# Side-chain changes in a minibinder against adenylate kinase

The target is adenylate kinase from Katanobacteria, and the sequence used may cover just one domain of it. The binding site is a largely helical surface on which a hydrophobic patch is bordered by polar and charged residues.

Target sequence: MKTILVMGPQGSGKSTQAKLLADDLGMQFLSVGESLRSYVNNNAGDIAKDLKSYMNKGELVPHEVVQMVVSLFLLEHPNENGYVVDGYPRETKQYNDFKRLFDELPVAIFVLDLDEDHIMDRISKRKELEHRKDETDDAVKRRLEIYRTRTKVVLDAAKKDNIPVEHIDGSASVKSIQDTLRSLYRTKYHV

Starting minibinder, 65 residues: ETEERRVDRILFALRNARTVLSKEDFFRLYRFALKKLSERGKERLVSIVREEFGDEEYEKYYRLD

Folding the sequences together gives this model.
């Protein structure tokens, strides 16, 4: 199945861009973060409690659990045009199993670059407007650390597999980023 | 996509999840997957899981009905 990955740190707007791109291309939007949250909200028991704990701390959910959630999503939401994926893979183990879940490597990876100062500013403004425990300063810092040390490392493996990786200025407007992603897909990665 | 490929993907994920989940949590995910498969896909997944767990454990923990 065809996939496009949208990657970036928390606060980069990757989910917004991934959804807009999926809608434009007639592809299915897959947000692994939203799928995990939906599981937690709709289920009881130890797995739901454990997932909630990992997510509140900004920790990676165990690979085997994420893999099962992705597999259930693909079963529930078939799309012949493929998927725009946000929040997976987030580490090398997940990347190594990508082909087992999606049958193919990604067509391309779009990385929204945003520096940590801008990220912290965006998150601080949201925190002032909202009372959410899942956006504590410690959890945000933990997610950013995981992004730098574990998620960005996936790009090295992808480059070794000759997967195109495009870096996009995440500080640009939503429309400007979408125009860039659409142009890159139509001219370079249309398959 | 063929129903056999859909079952094979789910089975791959279930086998890995079994290594880290309790039987109760695994059973919840197994039943969720069965609800989304065709009748042919259900029969295939049930047959494989029954063989891997054996009849007694399957009947005790994993039976659909």
């Amino acid at each position: 199945m065809k996939t496009i990955l949208v990657m970036g740190p928390q606060g980069s707007g990757k989910s917004t861009q991934a959804k807009l791109l999926a809608d434009d291309l007639g592809m299915q939007f897959l947000s692994v973060g939203e799928s995990l949250r939906s599981y937690v909200n709709n289920n009881a028991g130890d797995i739901a409690k454990d997932l909630k704990s990992y997510m509140n701390k900004g920790e990676l959910v165990p690979h085997e659990v994420v893999q099962m959630v992705v597999s259930l999503f693909l079963l529930e939401h078939p799309n012949e045009n493929g998927y725009v994926v946000d929040g997976y893979p987030r580490e090398t183990k997940q990347y190594n199993d990508f082909k087992r879940l999606f049958d193919e490597l990604p067509v391309a990876i779009f990385v929204l670059d945003l520096d940590e100062d801008h990220i912290m500013d965006r998150i601080s403004k949201r925190k002032e407007l909202e009372h959410r425990k899942d956006e504590t300063d410690d959890a945000v810092k933990r997610r950013l650390e995981i992004y730098r040390t574990r998620t960005k490392v996936v790009l090295d493996a992808a480059k070794k597999d000759n997967i195109p990786v495009e870096h996009i200025d995440g500080s640009a407007s939503v429309k400007s980023i979408q125009d860039t992603l659409r142009s890159l897909y139509r001219t370079k990665y249309h398959v | 996509e063929t129903e056999e490929r859909r079952v094979d993907r789910i089975l791959f994920a279930l086998r890995n999840a079994r290594t880290v989940l309790s039987k109760e949590d695994f059973f919840r995910l197994y039943r969720f997957a069965l609800k989304k498969l065709s009748e042919r896909g259900k029969e295939r997944l049930v047959s494989i899981v029954r063989e891997e767990f054996g009849d007694e454990e399957y009947e005790k923990y994993y039976r659909l009905d």

All structures and binding outcomes described here are computed rather than measured.

In the starting model, binder helix 1 lies across target M68, S71, L72, L75 and L101, while helix 2 reaches target Y39, I47 and E76. Each variant is made from the baseline, the best design so far, and its changes are carried forward only if predicted binding improves.

## R28K

Binder R28, in helix 2, only grazes target A44. Against the baseline, the R28K variant loses on predicted affinity. K28 finds no lasting contact, binder D25 loses its hydrogen bond to the target I47 backbone, and binder L29 leaves target Y39. Because the charge is conserved, arginine's shape or hydrogen bonding may help seat helix 2.

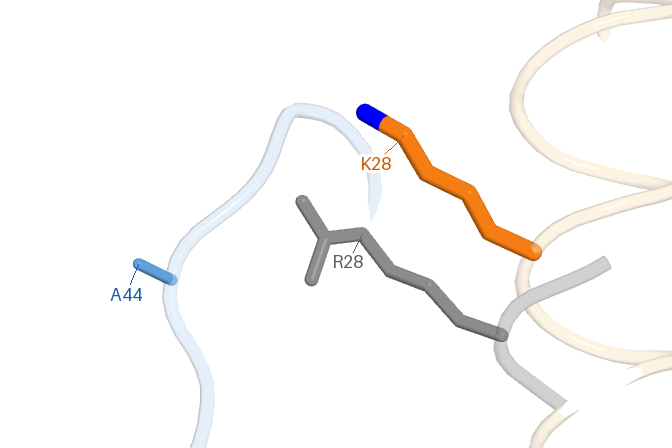
R28K beside target A44, with the old side chain in gray, the new one in orange and the target in blue. In every panel, a dashed line is a polar contact in that particular model; the discussion ignores those that don't recur across predictions.

## F12Q/A13I/A17E

In helix 1, binder F12 rests against target Q67, D97, R100 and L101, A13 against target M68, and A17 lightly against target E64 and M68. After F12Q/A13I/A17E, the binder is predicted to hold the target more loosely than the baseline does.

The binder adopts a different pose. Q12 hydrogen-bonds to the target L101 backbone, I13 meets target S71, L74, L75 and L101, and E17 hydrogen-bonds to target Q67 and S71. These contacts apparently fail to replace the original packing, although no single change can be blamed.

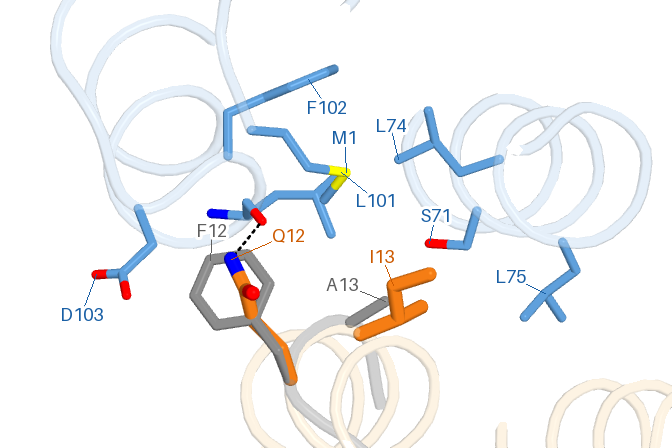
F12Q and A13I near target S71, L74, L75 and L101, with the old binder laid onto the new pose.

## E1G

Binder E1, at the N-terminus, lies near the like-charged target D103. The E1G variant is expected to lose affinity for the target. G1 makes no stable contact, binder R9 leaves target L74, and binder D25 loses its hydrogen bond to target I47. Removing a repulsion should help, so the local contacts do not explain this result.

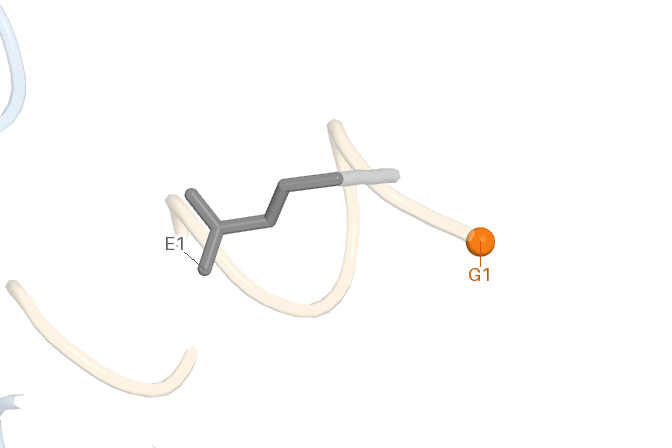
E1G, with the old binder laid onto the new pose and no target residue near enough to draw.

## E24K

Binder E24, in helix 2, has no persistent contact with the target. The prediction flags E24K as a possible affinity gain, and this variant becomes the baseline. K24 also stays clear of the target, but binder L29 gains contact with target I47. One plausible reason is that a less negative helix 2 sits more comfortably near target D46.

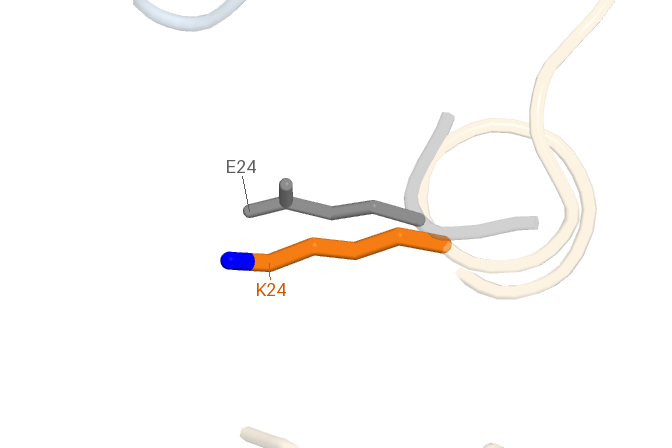
E24K, with no target residue near enough to draw.

## R6N/F12Y/A33R

In helix 1, binder R6 lies against target L75, and F12 against target Q67, D97, R100 and L101. Binder A33, in helix 2, brushes target M68, L72 and L75. Against the baseline, the R6N/F12Y/A33R variant loses heavily on predicted affinity. The binder cannot be placed reliably, so its new contacts are unknown. A long, charged R33 facing the hydrophobic patch is a plausible cause, but the other changes may contribute.

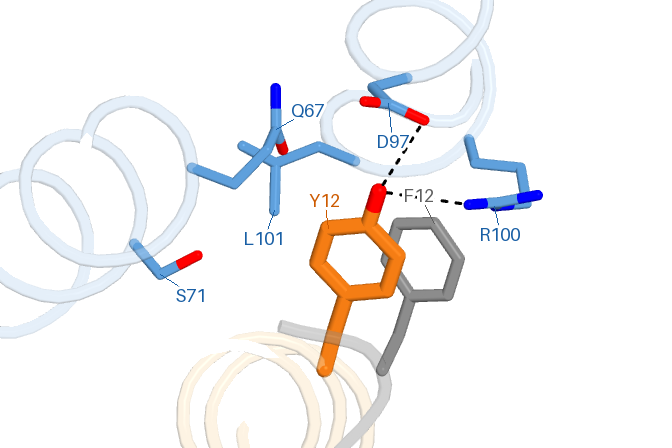
F12Y with target Q67, S71, D97, R100 and L101.

## R5K/V20F/V46A

In helix 1, binder R5 forms a salt bridge with target D103 and a hydrogen bond to the target R100 backbone, while V20 touches target E64. Binder V46, in helix 3, has no regular target partner. After R5K/V20F/V46A, the modelled binder holds the target far more loosely than the baseline does.

K5 only just reaches target D103, F20 meets target P62 and V65, and A46 remains out of contact. Binder R9 also loses its salt bridge to target D103 and its hydrogen bond to the target L101 backbone. Lysine may be unable to sustain the network that arginine's guanidinium group supports, or the bulky F20 may displace the helix.

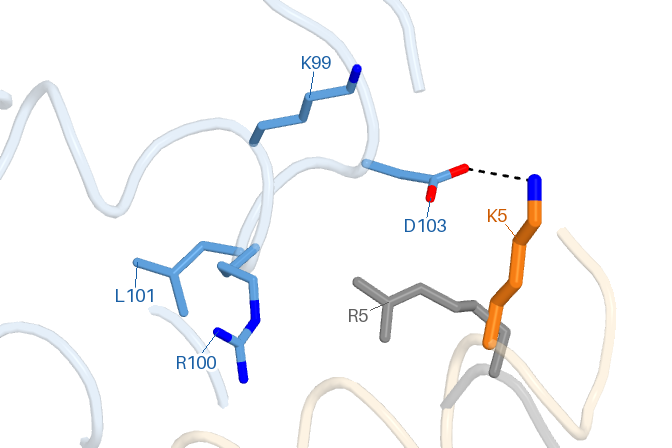
R5K with target K99, R100, L101 and D103.

## R9N/L14Y/R28S

Binder R9, in helix 1, touches target L74 and L101 and bonds to D103 and the L101 backbone. Binder L14 contacts target M68, and R28 skims target A44, G45 and D46. The R9N/L14Y/R28S variant is expected to lose much of its affinity. No dependable binding mode emerges. A short, neutral asparagine cannot form the salt bridge, and tyrosine may crowd target M68, though these effects are not separated.

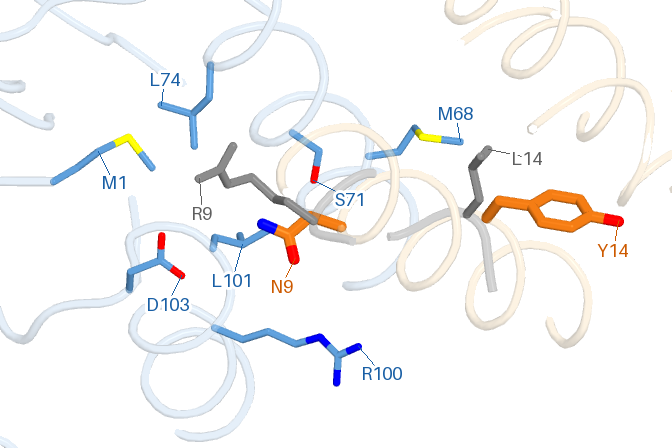
R9N and L14Y near target M68, L74, L101 and D103.

## R6Y

Binder R6, early in helix 1, leans on target L75. The prediction flags R6Y as a possible large affinity loss. Y6 contacts target L74 and L75, and binder F32 gains target Y39. However, binder I10 separates from target S71 and L75, and binder R5 loses its hydrogen bond to target R100. The rigid ring probably makes its contacts at its neighbors' expense.

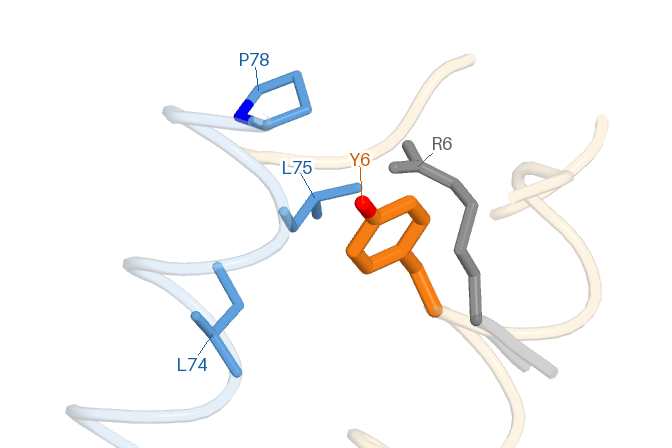
R6Y with target L74, L75 and P78.

## A17V/L21I/R28Q

Binder A17 is in marginal contact with target E64 and M68, and L21, in the loop after helix 1, rests on target I47. Binder R28 skims target A44, G45 and D46. Against the baseline, the A17V/L21I/R28Q variant wins on predicted affinity, and these changes join E24K in the new baseline.

V17 fits against target E64, V65 and M68, I21 only brushes target I47 and V65, and Q28 hydrogen-bonds to the target A44 backbone. Valine may fill space that alanine leaves empty, and the glutamine amide may suit the target's loop, but neither can be credited alone.

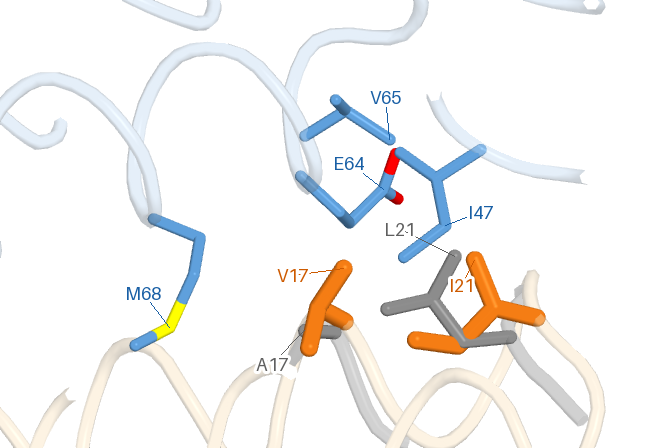
A17V and L21I with target I47, E64, V65 and M68.

## I10A/D25S/Q28K

Binder I10, in helix 1, sits against target S71, L72 and L75. In helix 2, binder D25 touches target I47 near the like-charged D46, and Q28 bonds to target A44. After I10A/D25S/Q28K, the binder is computed to hold the target much more loosely than the baseline does.

A10 scarcely reaches target L75, S25 grazes target D46, and K28 has no lasting partner. Binder A13 and I21 gain contact with target L72 and I47, respectively. Binder R9 and L14 lose packing against target L101 and M68, and binder N16 loses its hydrogen bond to target Q67. Removing hydrophobic bulk at position 10 probably contributes.

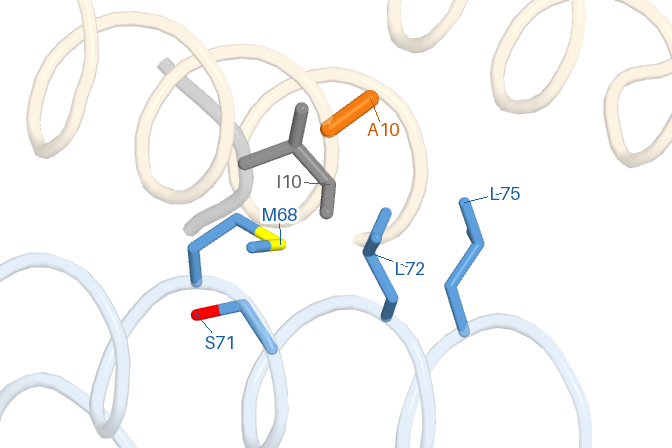
I10A with target M68, S71, L72 and L75.

## A13L

Binder A13, in helix 1, lies against target M68. The A13L variant is expected to lose a great deal of affinity. Its position on the target becomes uncertain. The helices probably approach too closely here to admit leucine, even though the surface is hydrophobic, which would also fit the altered pose of the variant containing A13I.

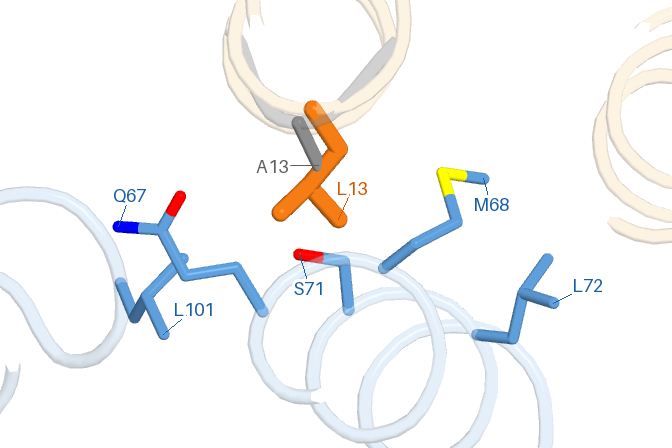
A13L laid onto the earlier design's pose, with target Q67, M68, S71, L72 and L101.

## I10K/A13P/A33S

Binder I10 contacts target S71, L72 and L75, A13 contacts target M68, and A33 brushes target L72 and L75. The prediction flags I10K/A13P/A33S as a possible large affinity loss. The model yields no trustworthy placement. Lysine would bring charge into the hydrophobic patch and proline would probably distort helix 1, but the share of each change is unresolved.

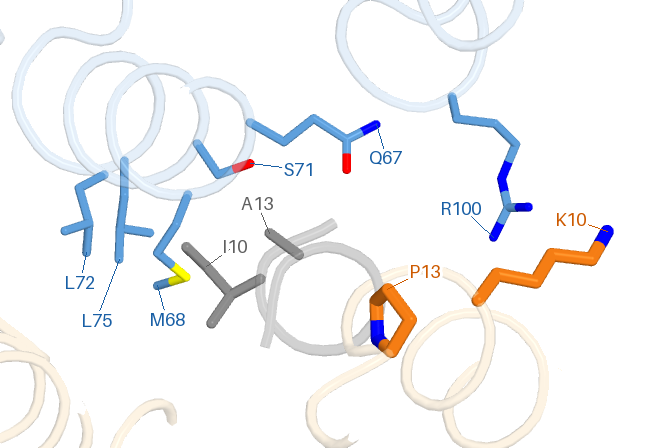
I10K and A13P laid onto the earlier design's pose, near target M68, S71, L72 and L75.

## E1W/R5I/F12D

Binder E1 lies near target D103, R5 bonds to target D103 and the R100 backbone, and F12 covers target R100 and L101. Against the baseline, the E1W/R5I/F12D variant loses by a wide margin on predicted affinity.

W1 meets target M1 and L74, I5 makes no stable contact, and D12 forms a hydrogen bond with target Q67 and a salt bridge with target R100. Binder R9 leaves target L74, and binder Q28 loses its bond to target A44. The new interactions apparently cannot offset the combined loss of the arginine and the aromatic ring.

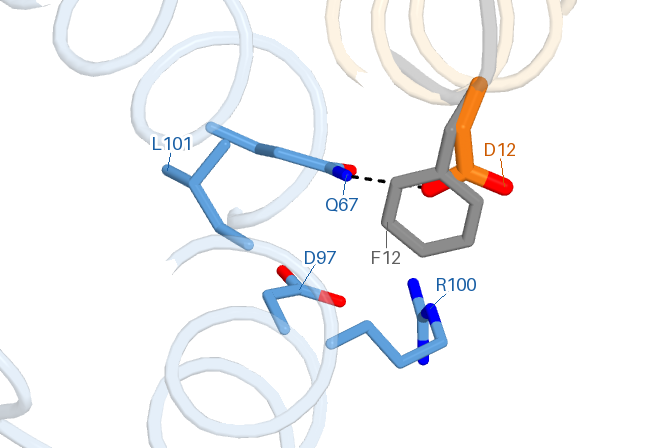
F12D with target Q67, D97, R100 and L101.

## R9Y/A13S/V17L

Along helix 1, binder R9 engages target L74, L101 and D103, A13 touches target M68, and V17 meets target E64, V65 and M68. After R9Y/A13S/V17L, the binder is predicted to hold the target far more loosely than the baseline does. The complex is too uncertain for contacts to be assigned. Loss of the R9 salt bridge, a buried hydroxyl at position 13 and excess bulk at position 17 are all possible causes.

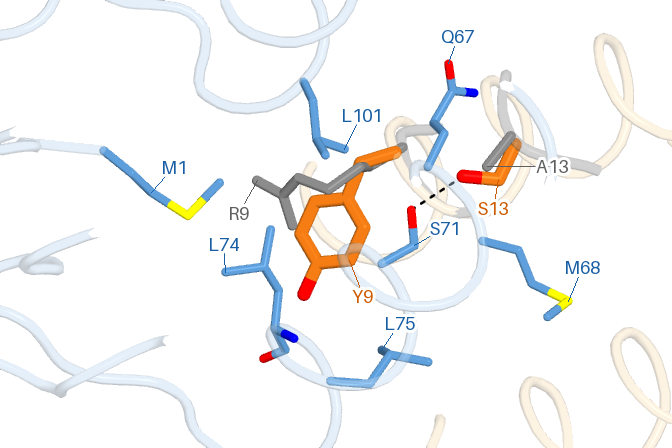
R9Y and A13S near target M68, S71, L74 and L101.

## K36E

Binder K36, at the end of helix 2, lies against target L75 and E76 and forms a salt bridge with the latter. The K36E variant is expected to keep roughly the affinity of the baseline, which therefore retains K36. E36 touches the same residues but now faces a like charge. Binder Q28 loses its bond to target A44, and binder L37 leaves target L75. This salt bridge may contribute little, perhaps because solvent screens it.

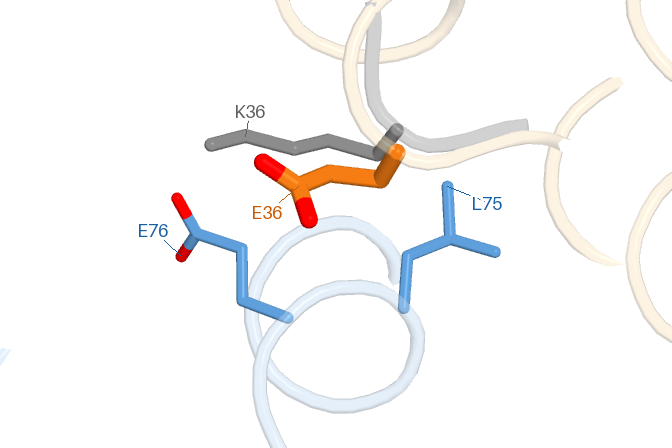
K36E with target L75 and E76.

## Final design and interface preferences

The best design overall is A17V/L21I/E24K/R28Q. Its interface is modelled with confidence, and its predicted binding is far better than that of the start.

Final sequence: ETEERRVDRILFALRNVRTVISKKDFFQLYRFALKKLSERGKERLVSIVREEFGDEEYEKYYRLD

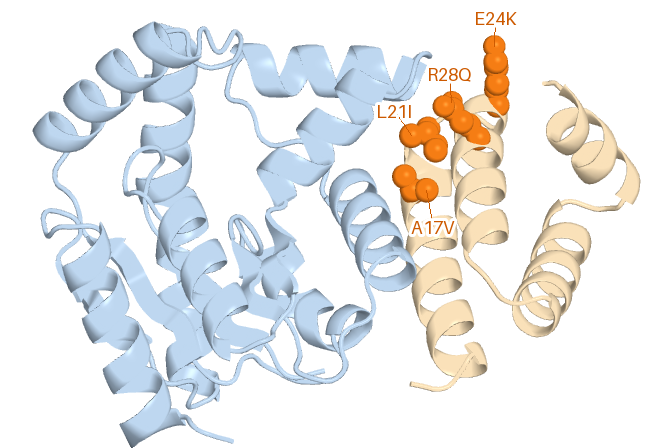
The whole final complex, with the target in pale blue, the binder in pale orange and the side chains that differ from the start as orange spheres.

The predictions favor a closely fitted nonpolar face over target M68, L72 and L75, with a branched I10, a small A13, and L14, L29 and F32 around them. Binder F12 extends this face to target R100 and L101. Arginines at binder positions 5 and 9 engage target D103 and the nearby backbone, and binder N16 bonds to target Q67. Every variant replacing R5, R9, I10 or F12 has weaker predicted binding, although each also carries other changes.

The modelled gains arise around this core, from lysine at binder position 24, which makes no steady contact itself, and from V17, I21 and Q28 together. The charge at binder position 36 appears to matter little. The predictions disfavor extra bulk at binder position 13, tyrosine at 6, lysine at 28 and glycine at 1. Less directly, they also argue against proline in helix 1 and charged side chains aimed into the hydrophobic patch.